Q: A histidine sits one residue from the end of the target, tubulin-specific chaperone A from an Agaricomycetes fungus, and an antibody Fv meets it there.

The target: MSEDNKVQAQLKRQLKIKTGIVQRYLKELALYKNETEDMQRKVDKLLADGVEGWDLKNARNMLEESKKMVPDTQGRLEKAVAELRDVTIQAKLDTGMHESEEYLKADEALEEAHL

The starting antibody: VH: QVQLVQSGAEVRKPGASTKVSCKASGYKFTSYKMHWVRQAPGQGLEWMGIIRGWDGDTTYAQKLQGRVTMTRDTSTSTVYMELSSLRSEDTAVYYCARLGGRLLLEPTYDSYWGQGTLVTVSS VL: QSVLTQPSSVSGTPGQRVTISCSGSSSNIGSKDVNWYQQLPGTAPKLLIYGNNKRASGVPDRFSGSKSGTSASLAISGLQSEDEADYYCAASDSSRRTYVFGGGTKLTVL

Predicted structure:
Amino acid sequence: MSEDNKVQAQLKRQLKIKTGIVQRYLKELALYKNETEDMQRKVDKLLADGVEGWDLKNARNMLEESKKMVPDTQGRLEKAVAELRDVTIQAKLDTGMHESEEYLKADEALEEAHL
Amino acid sequence: QVQLVQSGAEVRKPGASTKVSCKASGYKFTSYKMHWVRQAPGQGLEWMGIIRGWDGDTTYAQKLQGRVTMTRDTSTSTVYMELSSLRSEDTAVYYCARLGGRLLLEPTYDSYWGQGTLVTVSS
Amino acid sequence: QSVLTQPSSVSGTPGQRVTISCSGSSSNIGSKDVNWYQQLPGTAPKLLIYGNNKRASGVPDRFSGSKSGTSASLAISGLQSEDEADYYCAASDSSRRTYVFGGGTKLTVL
């Protein structure tokens, strides 16, 4: 392979892999946020029903564990986004690369993940 | 403490151009998009376009395509919006804004707006 | 003509619940999150609701948002005189690279 073809093949592989990582963390973040919301509703219902003791304590503990997963996943997503972004910036310098399927999918994942 | 500080008010004649600056601080400039939104007197908000902090890529409102240019300088964390071929209907307050998104949802999730820049187009 | 359609005005008395509608299409509200902004006279807008139904920092729980199909709604319960403002819905349109605001709704507290 020519050096240009080898570089493009490497960039396409990096784009595909890092896009998948970002997409996975986006999905996981949504799941943990939904879980936290569900656990919050459970705690609220127990309080509204006047439930006390072990059942309320257990539900609160589960809520607190669920809350910890959100910032952890956000930190991992931030890192994955930064890495994917760096590869897309590099790929954008190559005229043929920024029209590629791999680049377009990576760019769309960044748009979904972006603040 | 995210802060967006815009350049001062301007008066322009029809056919001229205006360039408004927006200096950002308090966050990682290259990780976010910046929006430009304008509001004519007594009217609603009109989205003008965005610029991506990390690569400078832009998307403009279709109505303004061909007249608006947005740029950024990562070394000064500043975005610029230039509007050409000004008309009287371009008289408005121009805002830069970092609008909310999904990524990195934090307890401090919010929108951040510059103070606004009045651009008056009159003969 | 706004891409997102809002009533031009709504009114209520203190303590009432009012709602502000926002109608869009499958390319915006139907597939993208809806945000709501409050604009007090003479000030820049501020975020009230993001992600269809989540309150921004410092927003009281009497403000709530919802979305069904291609329509969204902002509800304000326990209406107060300081709620008198303009309210805008907003969403991305066709892609996450674009954004649109509704035409705005002036809320009057009687």

How are changes judged?

A: Structures and outcomes alike are computed, with each effect inferred from a predicted interface rather than measured. Numbering runs sequentially along each chain.

Q: Assume heavy-chain S31E, L103V and L105I are introduced. In CDR-H1, S31 grazes target R85; in CDR-H3, L103 rests on target L77 and L105 brushes K33 and Q74. Is binding predicted to drop?

A: No, it's predicted to rise, and this becomes the running best. E31 forms a salt bridge with target R85, V103 covers L77, E78 and V81, and I105 meets L115. Charge pairing and packing may both contribute.

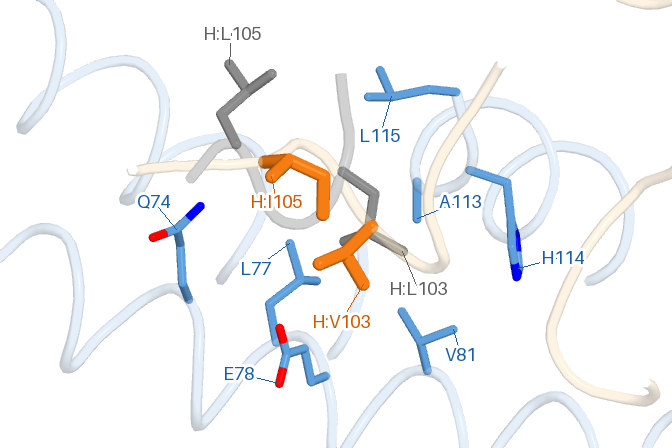
Heavy-chain L103V and L105I near target L77, V81 and L115, with old side chains gray, new ones orange and the target blue. Each close-up shows one of several predicted models, with close polar atoms joined by dashes; the text counts only contacts that most of the models share.

Q: Heavy-chain D55, in CDR-H2, pairs with target K92, while G101 in CDR-H3 skims H114 and L115. Are D55T and G101M deleterious?

A: Yes, predicted deleterious. T55 contacts target I89 and K92 but cannot form the salt bridge, a plausible cost. M101 adds little contact.

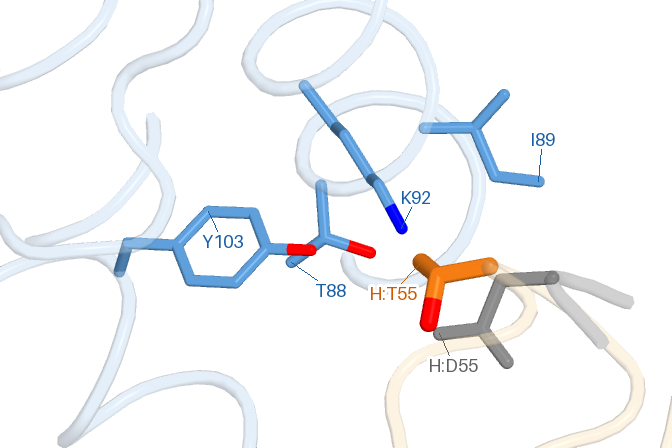
Heavy-chain D55T near target I89 and K92.

Q: Heavy-chain D57 hardly reaches target K92, L104 lies against L29 and L115, and light-chain N53 has no stable contact. Do D57E, L104F and N53L improve affinity?

A: Yes, predicted affinity is better, and all three carry forward. The longer E57 bridges to target K92, and F104 covers L77, E78 and V81, a patch that seems to suit a ring. L53 makes no lasting contact.

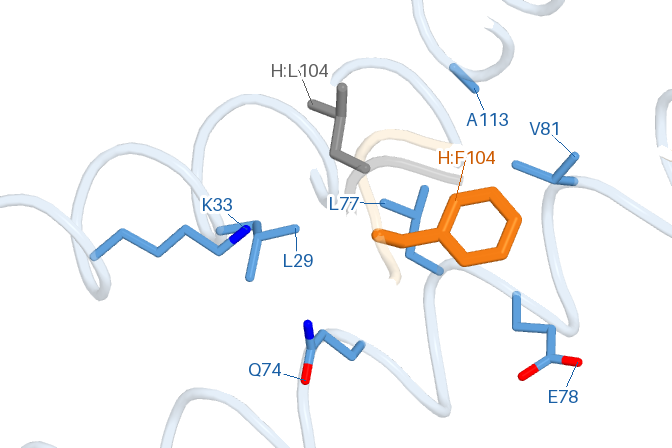
Heavy-chain L104F near target L77, E78 and V81.

Q: Evaluate heavy-chain F104I and Y109F with light-chain R96V. F104 covers that patch, Y109 in CDR-H3 grazes target L115, and R96 in CDR-L3 pairs with E108.

A: The mutant probably underperforms the running best. F109 packs against target L115, but I104 moves to L29 and K33, and V96 loses the salt bridge. Either departure could matter.

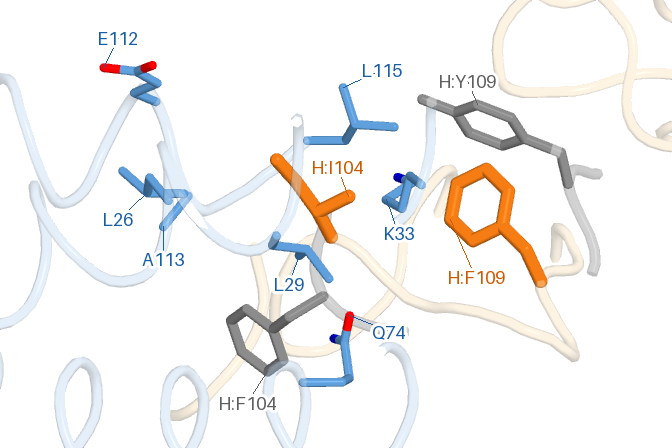
Heavy-chain F104I and Y109F near target L29, K33 and L115.

Q: Heavy-chain D55 pairs with target K92, V103 now nestles against A113, and Y109 brushes L115. Are D55H, V103F and Y109L likely to strengthen binding?

A: No, predicted binding is far weaker. The complex has no reliable arrangement, so lost charge and crowding are only guesses.

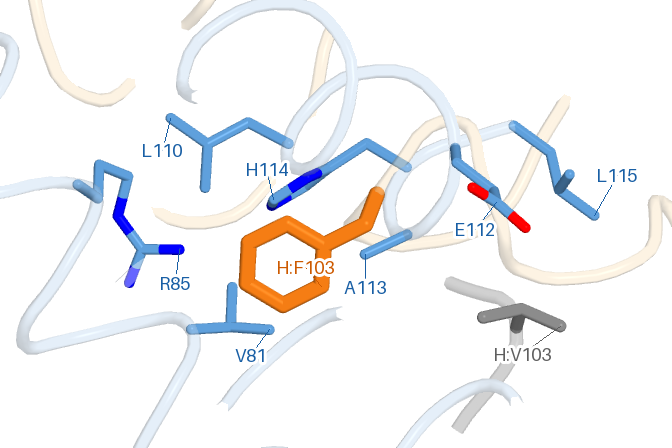
Heavy-chain V103F, overlaid on the earlier pose, near target A113 and H114.

Q: If we make heavy-chain D55Y and V103W, at those same contacts with target K92 and A113, do we lose affinity?

A: Yes, predicted affinity falls sharply, and the antibody's placement is uncertain. Again an acid disappears while a large ring replaces valine, so the causes stay entangled.

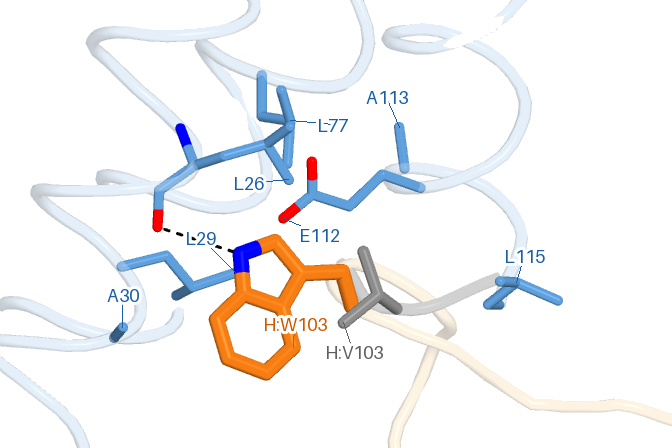
Heavy-chain V103W near target L26, L29 and A113.

Q: Heavy-chain R52 in CDR-H2 bridges target D107 and E111, while the G101 and V103 backbones hydrogen-bond to L115 and A113. With R52H, G101Q and V103I, is binding predicted to drop?

A: Yes, steeply, and no dependable pose emerges. Histidine probably cannot match arginine's reach and charge, though the loop changes may also hurt.

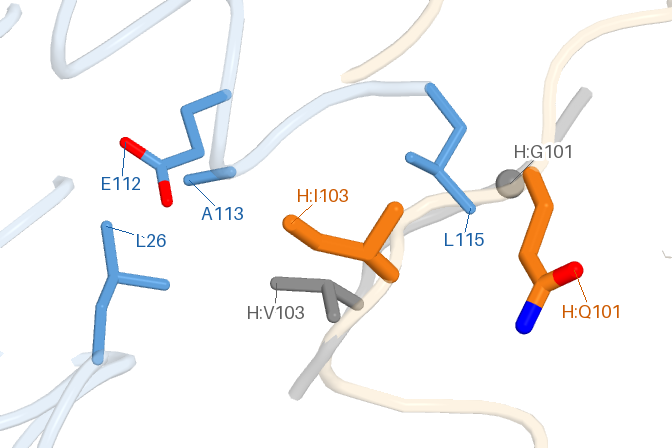
Heavy-chain V103I and G101Q, overlaid on the earlier pose, near target A113 and L115.

Q: Are heavy-chain D55M, G100M and F104W deleterious? D55 pairs with target K92, G100 skims L115, and F104 covers the L77 patch.

A: Yes, severely so in the prediction, which settles on no clear complex. Lost charge or a bulkier CDR-H3 could be responsible.

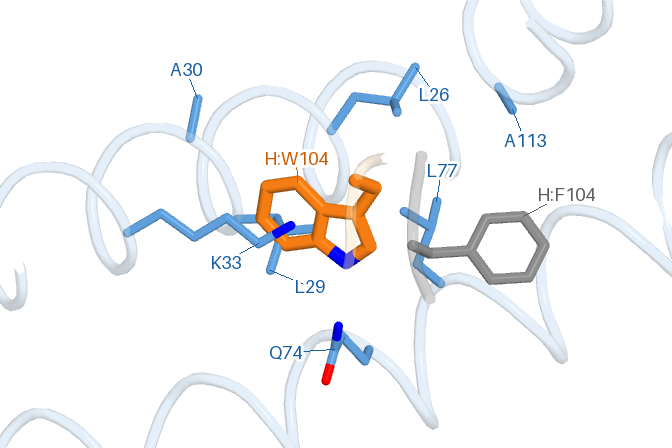
Heavy-chain F104W, overlaid on the earlier pose, near target L29, Q74 and L77.

Q: Heavy-chain K33 in CDR-H1 holds target E111 and H114, F104 covers the L77 patch, and light-chain R96 pairs with E108. Do K33H, F104G and R96K improve affinity?

A: No, predicted affinity is much poorer. H33 trades the salt bridge for a hydrogen bond, G104 leaves the patch, and K96 has no stable partner. These losses probably add up.

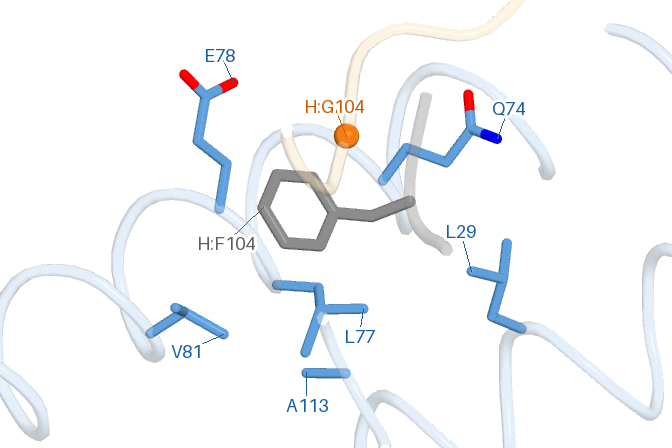
Heavy-chain F104G near target Q74, L77 and V81.

Q: Evaluate heavy-chain F104Y, on that same patch, with light-chain R97N. R97 bridges target D107 and leans on E111.

A: It probably underperforms by a wide margin. Y104 keeps the packing and hydrogen-bonds to target R85, whereas N97 loses contact. That suggests the arginine matters, without clearing tyrosine.

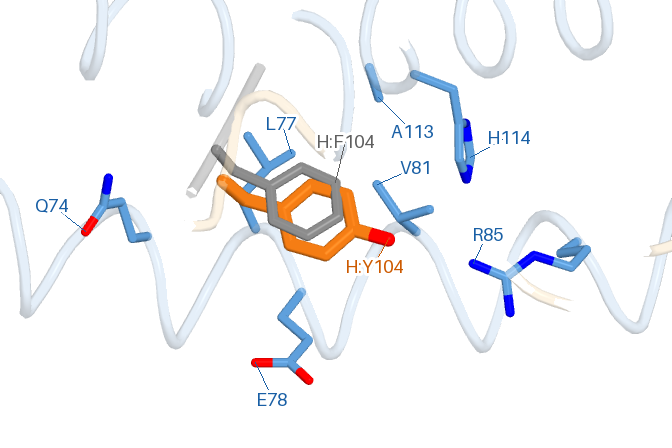
Heavy-chain F104Y near target L77, V81 and R85.

Q: Heavy-chain T30 grazes target R85, E31 pairs with it, and Y109 brushes L115. Are T30S, E31S and Y109N likely to strengthen binding?

A: No, they are predicted to weaken it greatly. The serines only skim target R85, N109 loses touch, and the antibody shifts. The missing salt bridge is a likely contributor.

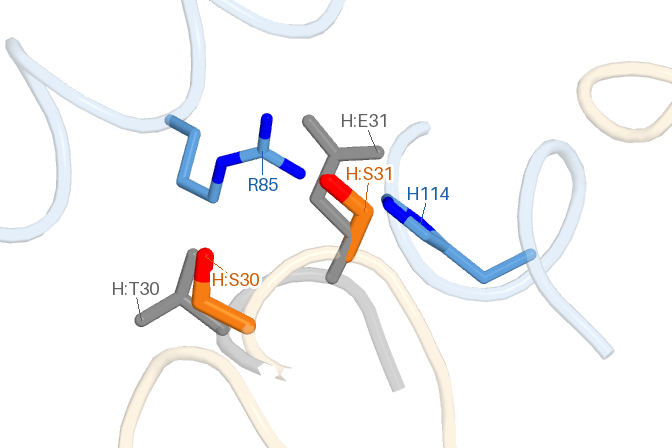
Heavy-chain E31S and T30S near target R85 and H114.

Q: Heavy-chain R102 in CDR-H3 rests on target H114, and light-chain K32 in CDR-L1 has no stable contact. With R102L and K32R, do we lose affinity?

A: No, we are predicted to gain it, making this the running best. L102 keeps the H114 contact, R32 has no steady partner, and heavy-chain E106 gains a salt bridge with target K33. Perhaps packing against the histidine needs no charge.

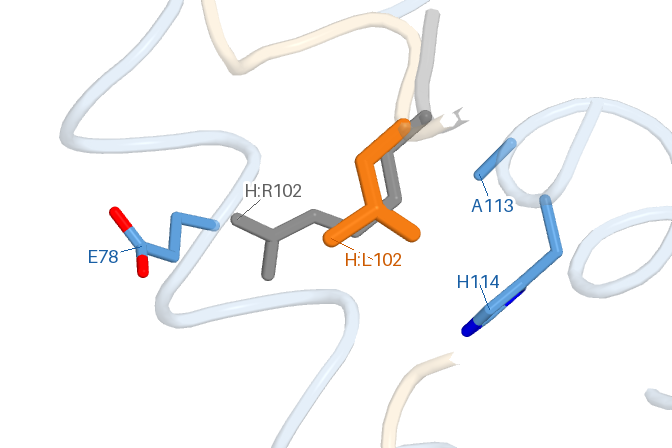
Heavy-chain R102L near target A113 and H114.

Q: Assume heavy-chain G101N and L102I, where G101 bonds to target L115's backbone and L102 rests on H114. Is binding predicted to drop?

A: Yes, it's predicted to drop. N101 keeps the backbone bond, but I102 moves to the target's L77 patch and heavy-chain E106 loses its salt bridge. Either change might reshape the loop.

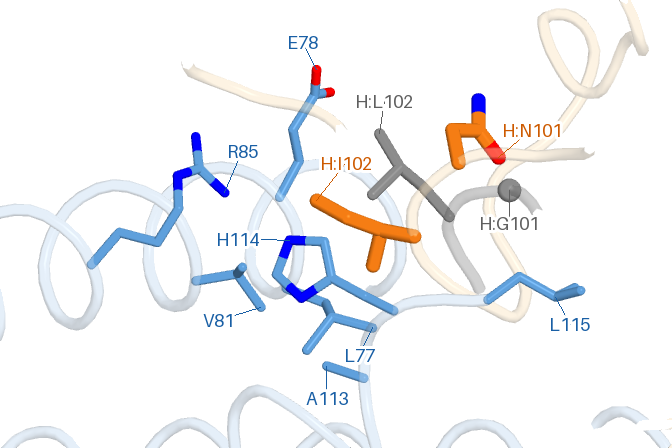
Heavy-chain L102I and G101N near target L77, V81, H114 and L115.

Q: Heavy-chain E31, E57 and E106 pair with target R85, K92 and K33, respectively. Are E31M, E57Y and E106K deleterious?

A: Yes, strongly deleterious as modelled. The salt bridges vanish and the pose moves, although M31 retains a backbone hydrogen bond to target R85. These basic partners appear to prefer acids.

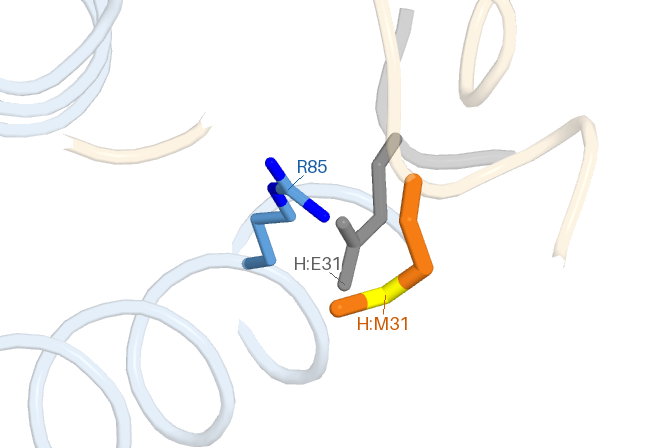
Heavy-chain E31M beside target R85.

Q: Heavy-chain E57 bridges target K92, and Y109 now packs against L115. Do E57D and Y109E improve affinity?

A: No, predicted affinity is poorer. E109 still meets target L115, but D57 scarcely reaches K92, just as before its lengthening. Reach seems to matter alongside charge.

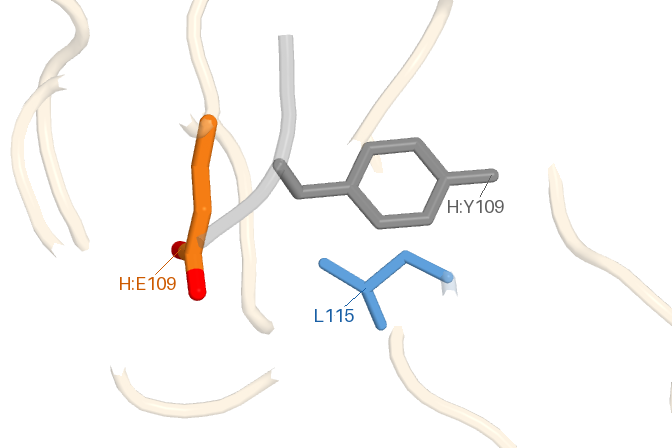
Heavy-chain Y109E beside target L115.

Q: Evaluate heavy-chain R52F, E57K and F104P. R52 holds target D107 and E111, E57 pairs with K92, and F104 covers the L77 patch.

A: It probably falls far short of the running best, with no trustworthy pose. Lost charge pairs, lysine facing lysine and a proline-constrained loop are all possible causes.

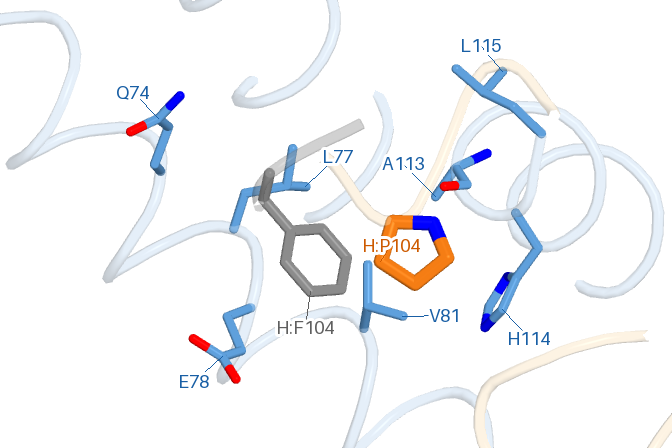
Heavy-chain F104P, overlaid on the earlier pose, near target L77, E78 and V81.

Q: Heavy-chain D55 pairs with target K92, and Y109 rests on L115. Are D55T and Y109F likely to strengthen binding?

A: No, predicted binding weakens greatly. T55 keeps only a backbone hydrogen bond to target K92, F109 loses contact, and the antibody shifts. Every mutant replacing D55 fares worse, suggesting its charge matters, though it never changes alone.

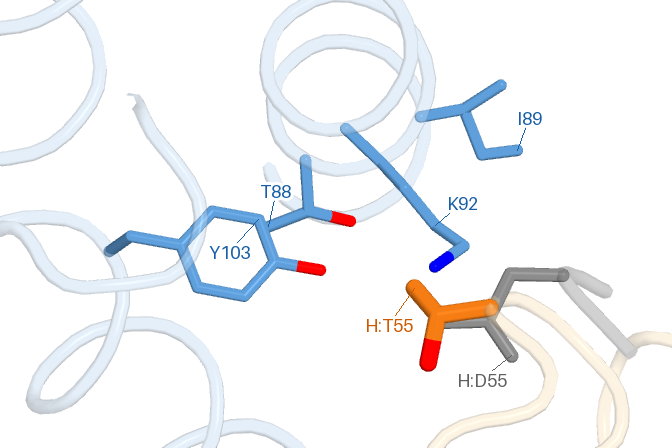
Heavy-chain D55T near target I89 and K92.

Q: Which design is best overall?

A: The one with heavy-chain S31E, D57E, R102L, L103V, L104F and L105I, plus light-chain K32R and N53L. It is predicted to bind far better than the start, with a confidently modelled interface.

Its sequence: VH: QVQLVQSGAEVRKPGASTKVSCKASGYKFTEYKMHWVRQAPGQGLEWMGIIRGWDGETTYAQKLQGRVTMTRDTSTSTVYMELSSLRSEDTAVYYCARLGGLVFIEPTYDSYWGQGTLVTVSS VL: QSVLTQPSSVSGTPGQRVTISCSGSSSNIGSRDVNWYQQLPGTAPKLLIYGNLKRASGVPDRFSGSKSGTSASLAISGLQSEDEADYYCAASDSSRRTYVFGGGTKLTVL

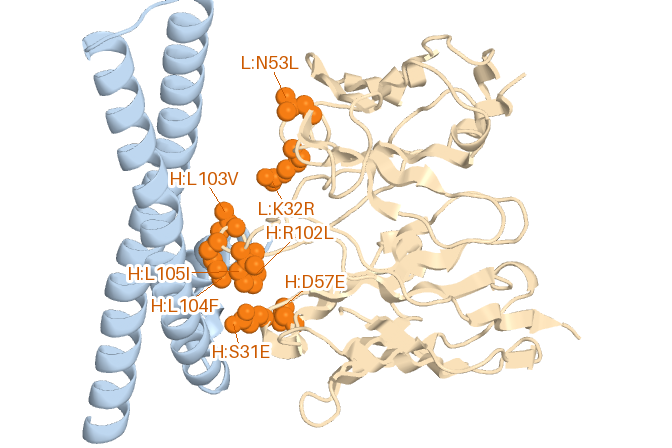
The final complex, with the target pale blue, the antibody pale orange and changed side chains as orange spheres.

Q: What does this target want from a binder?

A: The predictions favor matched charges around a closely packed CDR-H3, though grouped changes leave individual credit uncertain. Target R85 suits heavy-chain E31, K92 suits D55 and the long E57, and target K33 suits E106. The acidic stretch of target D107, E108 and E111 takes heavy-chain K33 and R52 and light-chain R96 and R97.

For packing, they favor heavy-chain F104 on target L77, E78 and V81, V103 against A113, W54 and L102 against H114, and Y109 against L115. They disfavor mutants that remove or reverse the paired charges, replace heavy-chain F104, or put larger side chains at heavy-chain G100, G101 or V103.